# Lab notebook: mutating an 80-residue minibinder against a putative pre-16S rRNA nuclease

The target is a putative pre-16S rRNA nuclease from the Parcubacteria group; the chain used may be one domain of it.

Target sequence: MVEVDILGMRYLGVDYGTRRMGIAVSDDGGRIAFPKGVVSAHTDLARLREILRIIKRERIGTVILGIPLDTAGRERDTARRVRAFRVALEKQISIPIVFENEILTTRLAESDSHSRTKIDAAAAAIILQSYLDTRARSAE

Starting binder sequence: DDQVEENYYALVLLGEEIARRFGTPEARRKGREYIRKAKRIRRRAKRLGPEGEEEATEELIKDKREALADFKRFQREANQ

Everything here is computational: structures are modelled, and each verdict comes from an interface score given by a structure prediction model, not from an assay. Whether any of these designs really binds is unknown.

## The site

The target offers a greasy helical face (I119, A122, A123, I126) beside a loop running from I103 to L108. K118 adds positive charge at one edge, and the strand residues A33 to K36 form another. Past I126 the surface turns polar, with Q129, S130, D133 and T134.

The starting binder covers this with two helices. On helix 1, L13 reaches L104, L108 and I126, while E17 hydrogen-bonds to T105 and T106. On helix 3, I61 packs against I32, R65 forms a salt bridge with D133, and K72 hydrogen-bonds to S130 and T134. This design is the first reference.

## D2Q with E16Y

D2, in the loop before helix 1, forms a salt bridge with the target's K118. E16, on helix 1, only grazes L108. The variant changes both, to glutamine and tyrosine.

It is a poorer predicted binder, so the reference stays. Q2 keeps only a marginal contact with K118, Y16 finds no stable partner, and Q3 loses its hydrogen bond to the backbone of P35. Loss of the charge pairing at K118 may contribute, but the two mutations are not separated.

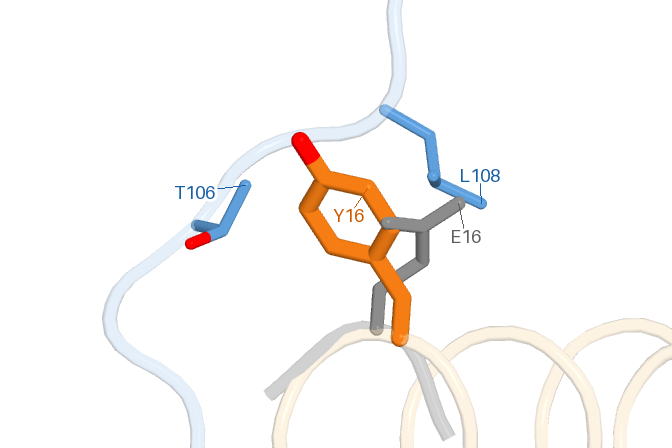
Close-up of E16Y, with the old side chain in gray, the new one in orange and target residues T106 and L108 in blue. Here and below, any dashes link polar atoms that lie close in one sampled model; some don't hold up in repeat predictions, and the text doesn't count them.

## E5L with L13F

Both residues sit on helix 1. E5 lies against K118, and L13 is buried among L104, L108 and I126. Here E5 becomes leucine and L13 becomes phenylalanine.

Predicted affinity decreases sharply, and the reference is kept. The model does not settle on a trustworthy arrangement, so no new contacts can be read. A bulky ring in the L13 pocket and a lost negative charge near K118 are both plausible causes; this pair cannot tell them apart.

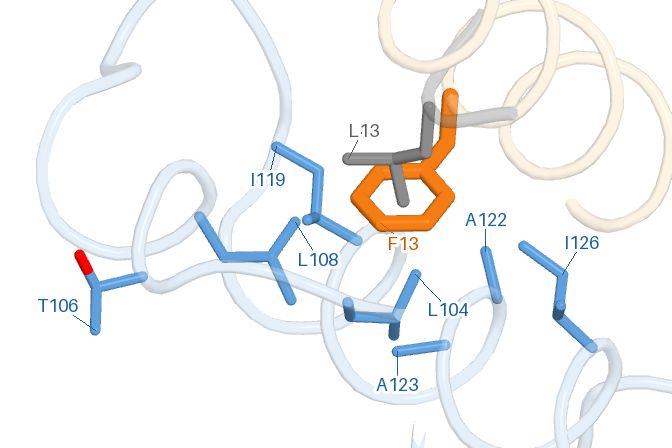
Close-up of L13F with target residues L104, T106, L108, I119, A122, A123 and I126.

## F71L

F71, on helix 3, packs against the target's I103. The mutation replaces its aromatic ring with a smaller, branched aliphatic chain.

The variant is a better predicted binder and becomes the reference. L71 still packs against I103, so the contacts alone do not explain the gain. Perhaps the smaller side chain simply fits more easily beside isoleucine.

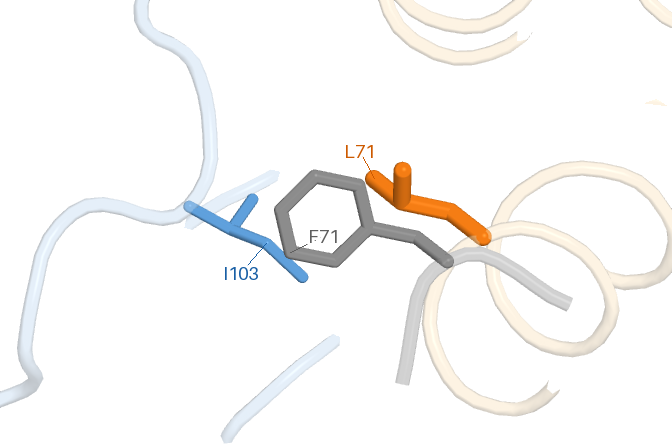
Close-up of F71L with target residue I103.

## N7Q with R20Q

On helix 1, N7 touches P35 and R20 rests against T106. Both become glutamine, which lengthens the first side chain and removes the charge from the second.

Predicted affinity increases, and the pair is carried forward together. Q7 keeps P35, while Q20 largely lets go of T106. Elsewhere, K64 gains a hydrogen bond to Q129, and A10 loses A122. The longer amide at position 7 may help, but the credit cannot be divided between the two mutations.

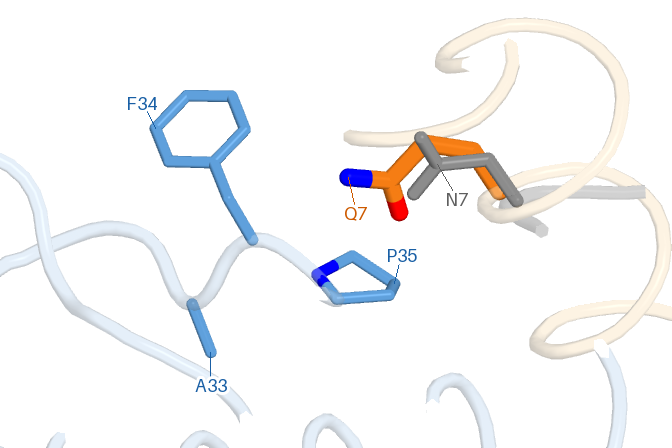
Close-up of N7Q with target residues A33, F34 and P35.

## Q3N with L13I

In the new reference, Q3 packs on F34 and hydrogen-bonds to the backbone of P35. L13 now touches L104, L108, I119, A122, A123 and I126. The variant shortens Q3 to asparagine and swaps L13 for its isomer isoleucine.

The prediction barely moves, and the reference stays. N3 keeps the hydrogen bond but drops F34; I13 keeps L104, L108 and I126 but loses the other three. D2 also loses K118. Both new side chains preserve the general chemistry of the old ones, which may be why the pair is tolerated.

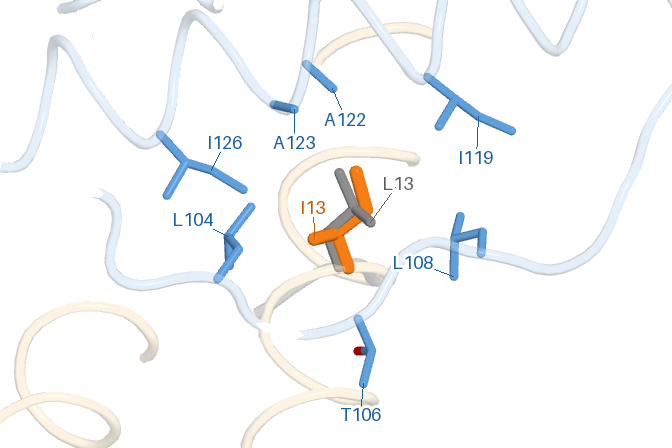
Close-up of L13I with target residues L104, T106, L108, I119, A122, A123 and I126.

## E17F

E17 sits on helix 1 opposite the target's loop. Its side chain hydrogen-bonds to the backbone and side chains of T105 and T106, and it also packs on L104. Phenylalanine would bring bulk and greasy surface but no charge.

The variant is a far poorer predicted binder, and the reference is unchanged. No dependable pose emerges. A likely reason is that phenylalanine cannot replace the hydrogen bonds glutamate makes to the threonines.

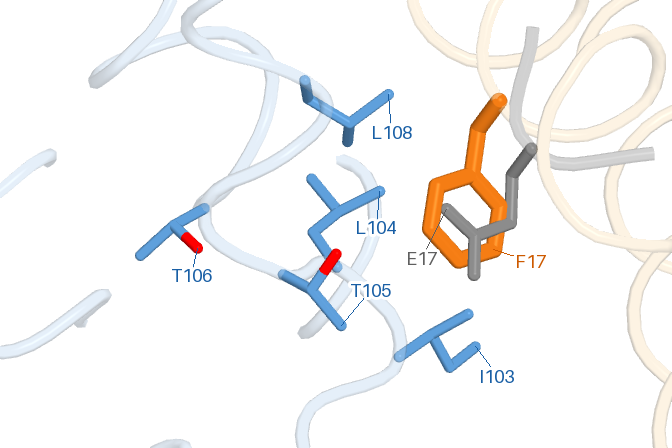
Close-up of E17F with target residues I103, L104, T105, T106 and L108.

## L13D with R21I

L13 fills the greasy pocket on the target's helical face. R21, further along helix 1, hydrogen-bonds to the backbone of I103. The variant puts a negative charge at the first position and an aliphatic chain at the second.

Predicted affinity drops heavily, and the reference remains. Again the model offers no reliable placement. Burying aspartate's charge among leucine, isoleucine and alanine should be costly, though the loss of R21 may also play a part.

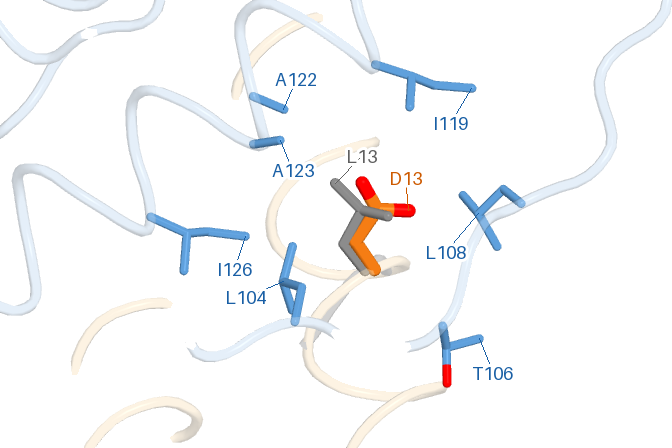
Close-up of L13D, the variant laid onto the earlier design's pose, with target residues L104, T106, L108, I119, A122, A123 and I126.

## L13F alone

Phenylalanine returns at position 13, this time with no companion mutation. The leucine it replaces still touches all six residues of the greasy pocket.

The result is a much poorer predicted binder, and the reference holds. F13 keeps L104, L108, A123 and I126 but loses I119 and A122, while Q7 comes away from P35. The ring is still hydrophobic, so its size or shape is the likelier problem. The earlier pair containing L13F did just as badly, and this mutation alone could account for it.

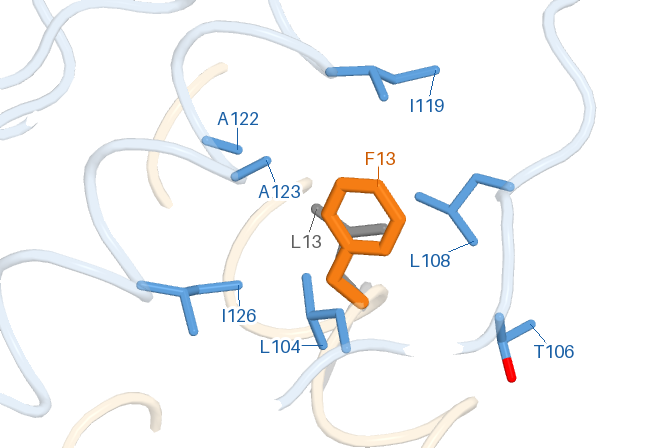
Close-up of L13F with target residues L104, T106, L108, I119, A122, A123 and I126.

## V12L

V12, next to L13 on helix 1, packs on the target's L108. Leucine is slightly larger and equally greasy.

Predicted affinity is essentially unchanged, so V12 stays in the reference. L12 makes the same contact with L108, although D2 loses its salt bridge with K118. One small aliphatic side chain seems to serve as well as another here.

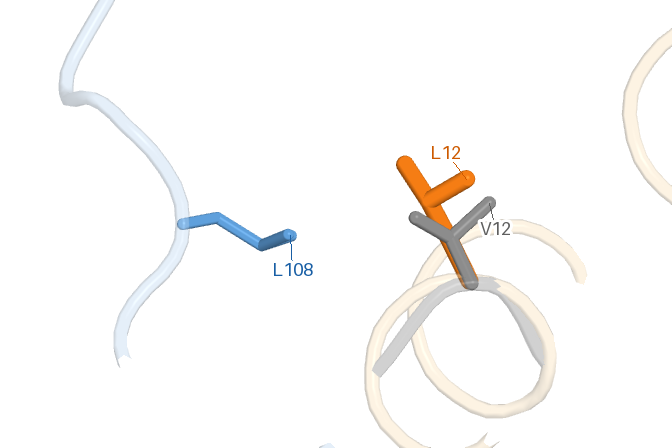
Close-up of V12L with target residue L108.

## E17S

Serine now replaces E17, the residue holding T105 and T106. It is polar and can hydrogen-bond, but it is shorter and uncharged.

The variant is a far poorer predicted binder, and E17 is retained. S17 makes only faint contact with L104, T105 and T106, and its hydrogen bonds are gone. D2 and Q7 also lose their packing, while L68 gains I103. Polarity without glutamate's reach appears insufficient.

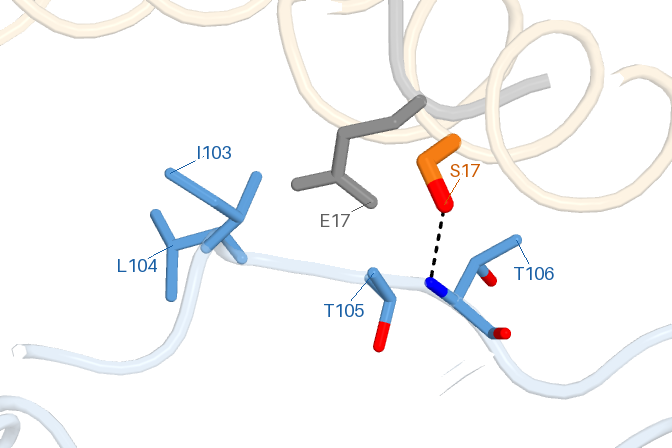
Close-up of E17S with target residues I103, L104, T105 and T106.

## Q7N with E17A

The first mutation restores asparagine at position 7, where glutamine packs on P35. The second trims E17 to a methyl group, removing its means of bonding to T105 and T106.

Predicted affinity falls steeply, and the reference stays. N7 hardly meets P35, A17 hardly meets L104, and K64 loses Q129. The missing glutamate hydrogen bonds are a reasonable explanation, in keeping with E17F and E17S, but Q7N may add to the loss.

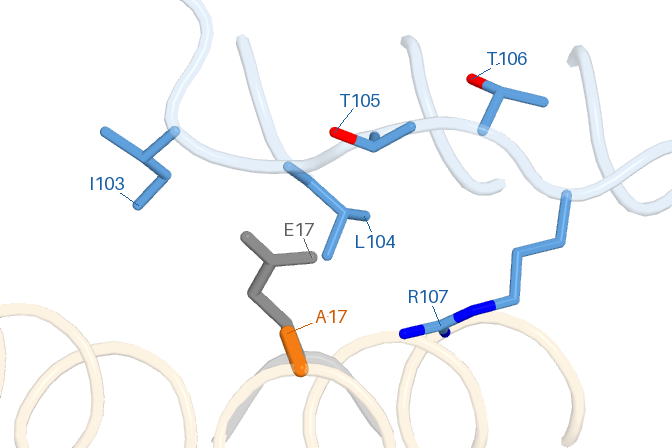
Close-up of E17A with target residues I103, L104, T105, T106 and R107.

## D2Y with I61Y

D2 pairs with K118, and I61, on helix 3, packs on I32 and F34. Tyrosine replaces both.

This is a poorer predicted binder, and neither mutation is kept. Y2 has no stable partner, and Y61 holds I32 but loses F34. K64 also loses Q129, and R65 loses I32. The lost charge at position 2 and the bulkier ring at position 61 could each matter.

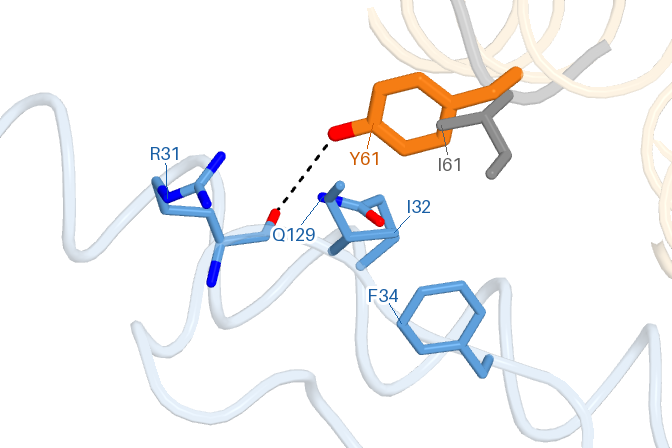
Close-up of I61Y with target residues R31, I32, F34 and Q129.

## E16D

E16 packs lightly on L108 from helix 1. Aspartate keeps the negative charge on a shorter side chain.

The score is about level with the reference, which stays. D16 still touches L108, while D2 loses its packing on K118 and Q7 loses P35. With the charge and the local contact both preserved, little change is unsurprising.

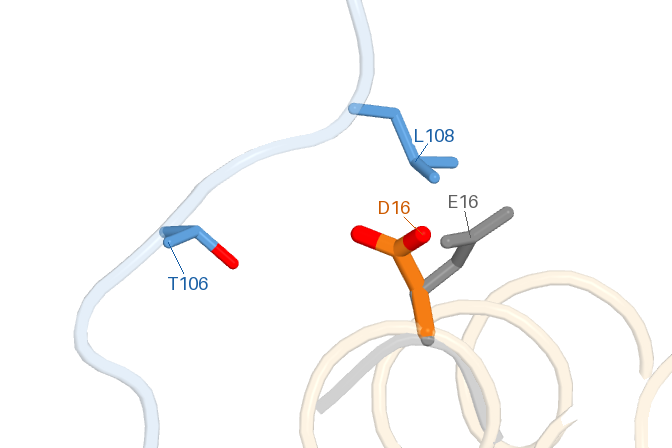
Close-up of E16D with target residues T106 and L108.

## A10I

A10 is a small helix 1 residue packed on I126. Isoleucine offers much more greasy surface.

Predicted affinity hardly shifts, and A10 remains. I10 gains P35 and A122 while keeping I126, and Y9 and E17 gain packing too. Against that, D2 loses K118, Q3 loses its hydrogen bond to P35, and R65 comes near the like-charged R31. The gains and losses may roughly cancel.

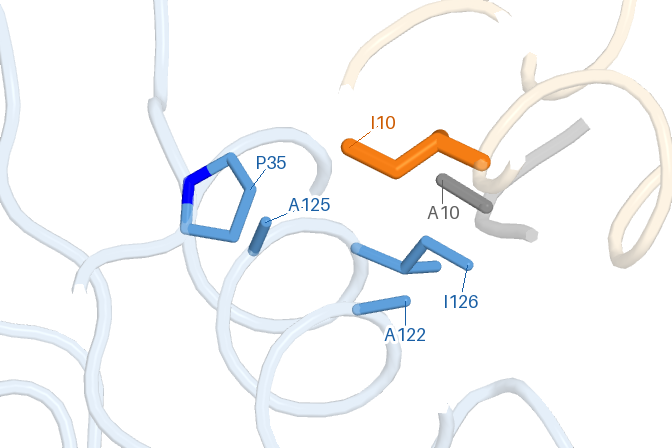
Close-up of A10I with target residues P35, A122, A125 and I126.

## I61T

I61 is mutated alone this time, to threonine, which is smaller and partly polar. The isoleucine packs on I32 and F34.

The variant is a poorer predicted binder, and I61 is kept. T61 still touches I32 but not F34, the same loss seen with I61Y. Isoleucine may simply fill this greasy spot better.

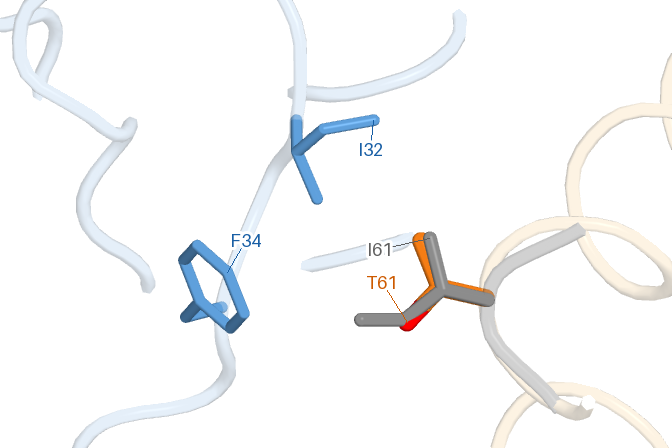
Close-up of I61T with target residues I32 and F34.

## Q20R with L68F

Q20, on helix 1, barely reaches T106; the mutation brings back the original arginine. L68, on helix 3, packs on Q129 and S130 and becomes phenylalanine.

Predicted affinity decreases greatly, and the reference stands. R20 regains T106, and F68 touches I103, S130 and D133 but loses Q129. Q7, A10 and K64 each lose a contact. The larger ring may disturb the packing, though the pair leaves this unproven.

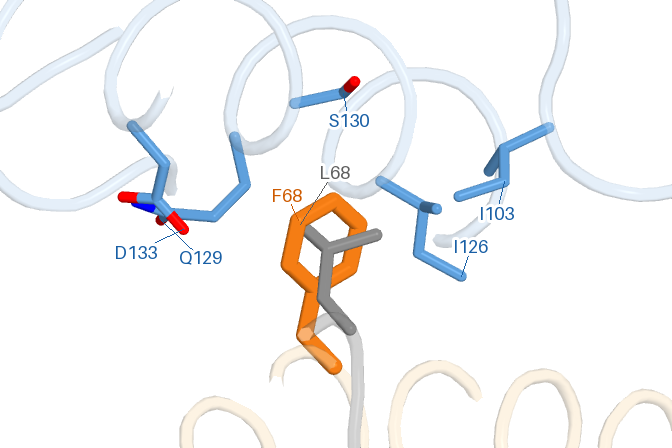
Close-up of L68F with target residues I103, I126, Q129, S130 and D133.

## E6M

E6, on helix 1, packs on P35 and K118. Methionine is similar in length but uncharged and greasy.

The variant is a better predicted binder and becomes the reference. M6 keeps both contacts, and Y9 gains packing on L108. A flexible, hydrophobic side chain probably suits proline and the carbon chain of the lysine better than a charged one.

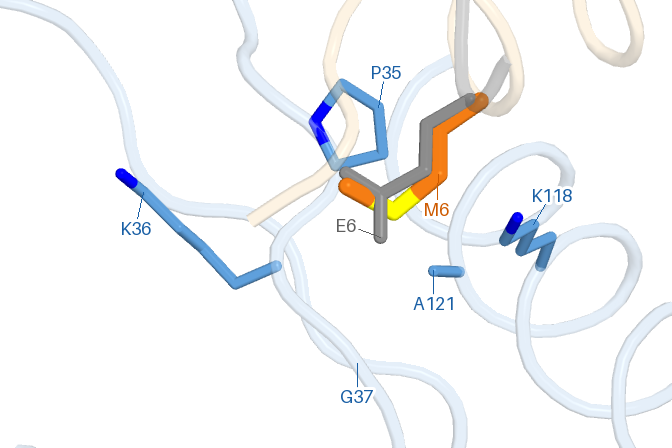
Close-up of E6M with target residues P35, K36, G37, K118 and A121.

## R21N

R21 hydrogen-bonds to the backbone of I103 from helix 1. Asparagine is shorter and neutral but still able to hydrogen-bond.

The prediction stays level, and the reference keeps R21. N21 hydrogen-bonds to T106 instead, while the binder's Q75 picks up the backbone of I103. That substitution may compensate for the missing arginine.

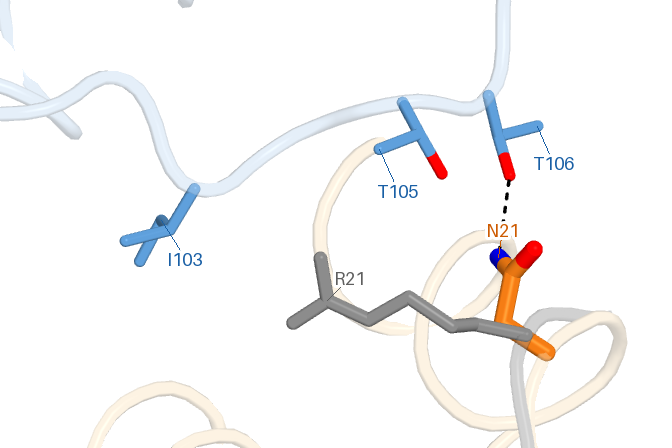
Close-up of R21N with target residues I103, T105 and T106.

## The final design

The best design carries F71L, N7Q, R20Q and E6M, and is a far better predicted binder than the start.

Final binder sequence: DDQVEMQYYALVLLGEEIAQRFGTPEARRKGREYIRKAKRIRRRAKRLGPEGEEEATEELIKDKREALADLKRFQREANQ

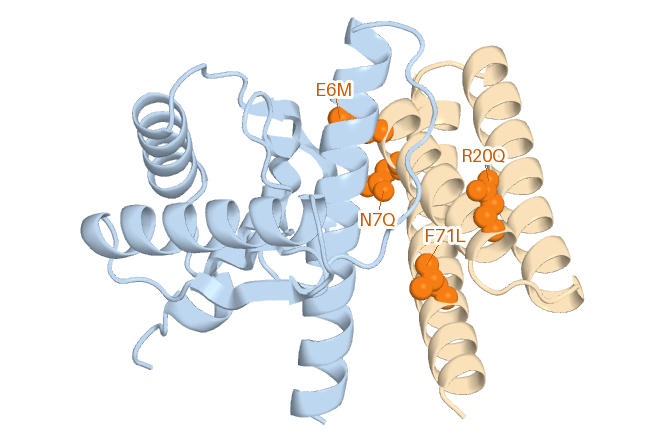
The whole final complex, with the target in pale blue, the binder in pale orange and the side chains that differ from the start as orange spheres.

## What this target wants from a binder

The predictions favor a helix that places an aliphatic side chain at position 13, against L104, L108 and the helical face. Leucine serves well and isoleucine is tolerated alongside Q3N, whereas phenylalanine is strongly disfavored, and so is aspartate in the pair that tested it. Position 17 wants glutamate for T105 and T106: phenylalanine and serine each fail alone, and alanine fails alongside Q7N.

Around this core, the predictions favor methionine over glutamate at position 6, beside P35 and K118. On helix 3 they favor leucine over phenylalanine at 71, against I103, and isoleucine over threonine at 61, against I32 and F34. Glutamine at 7 looks useful, but it was gained together with R20Q.

Some positions are forgiving: V12L, E16D, A10I and R21N change little. The salt bridge from D2 to K118 is harder to judge, because both variants that mutate D2 do worse with a second mutation present, yet several level variants lose that contact too. K64, R65 and K72 make polar contacts with the target but are never mutated, so their importance is untested.

What to avoid, then, is aromatic bulk in the position 13 pocket, and anything at 17 that gives up glutamate's hydrogen bonds. Aromatic rings at 61 and 68 also look risky, though both were tried only in pairs.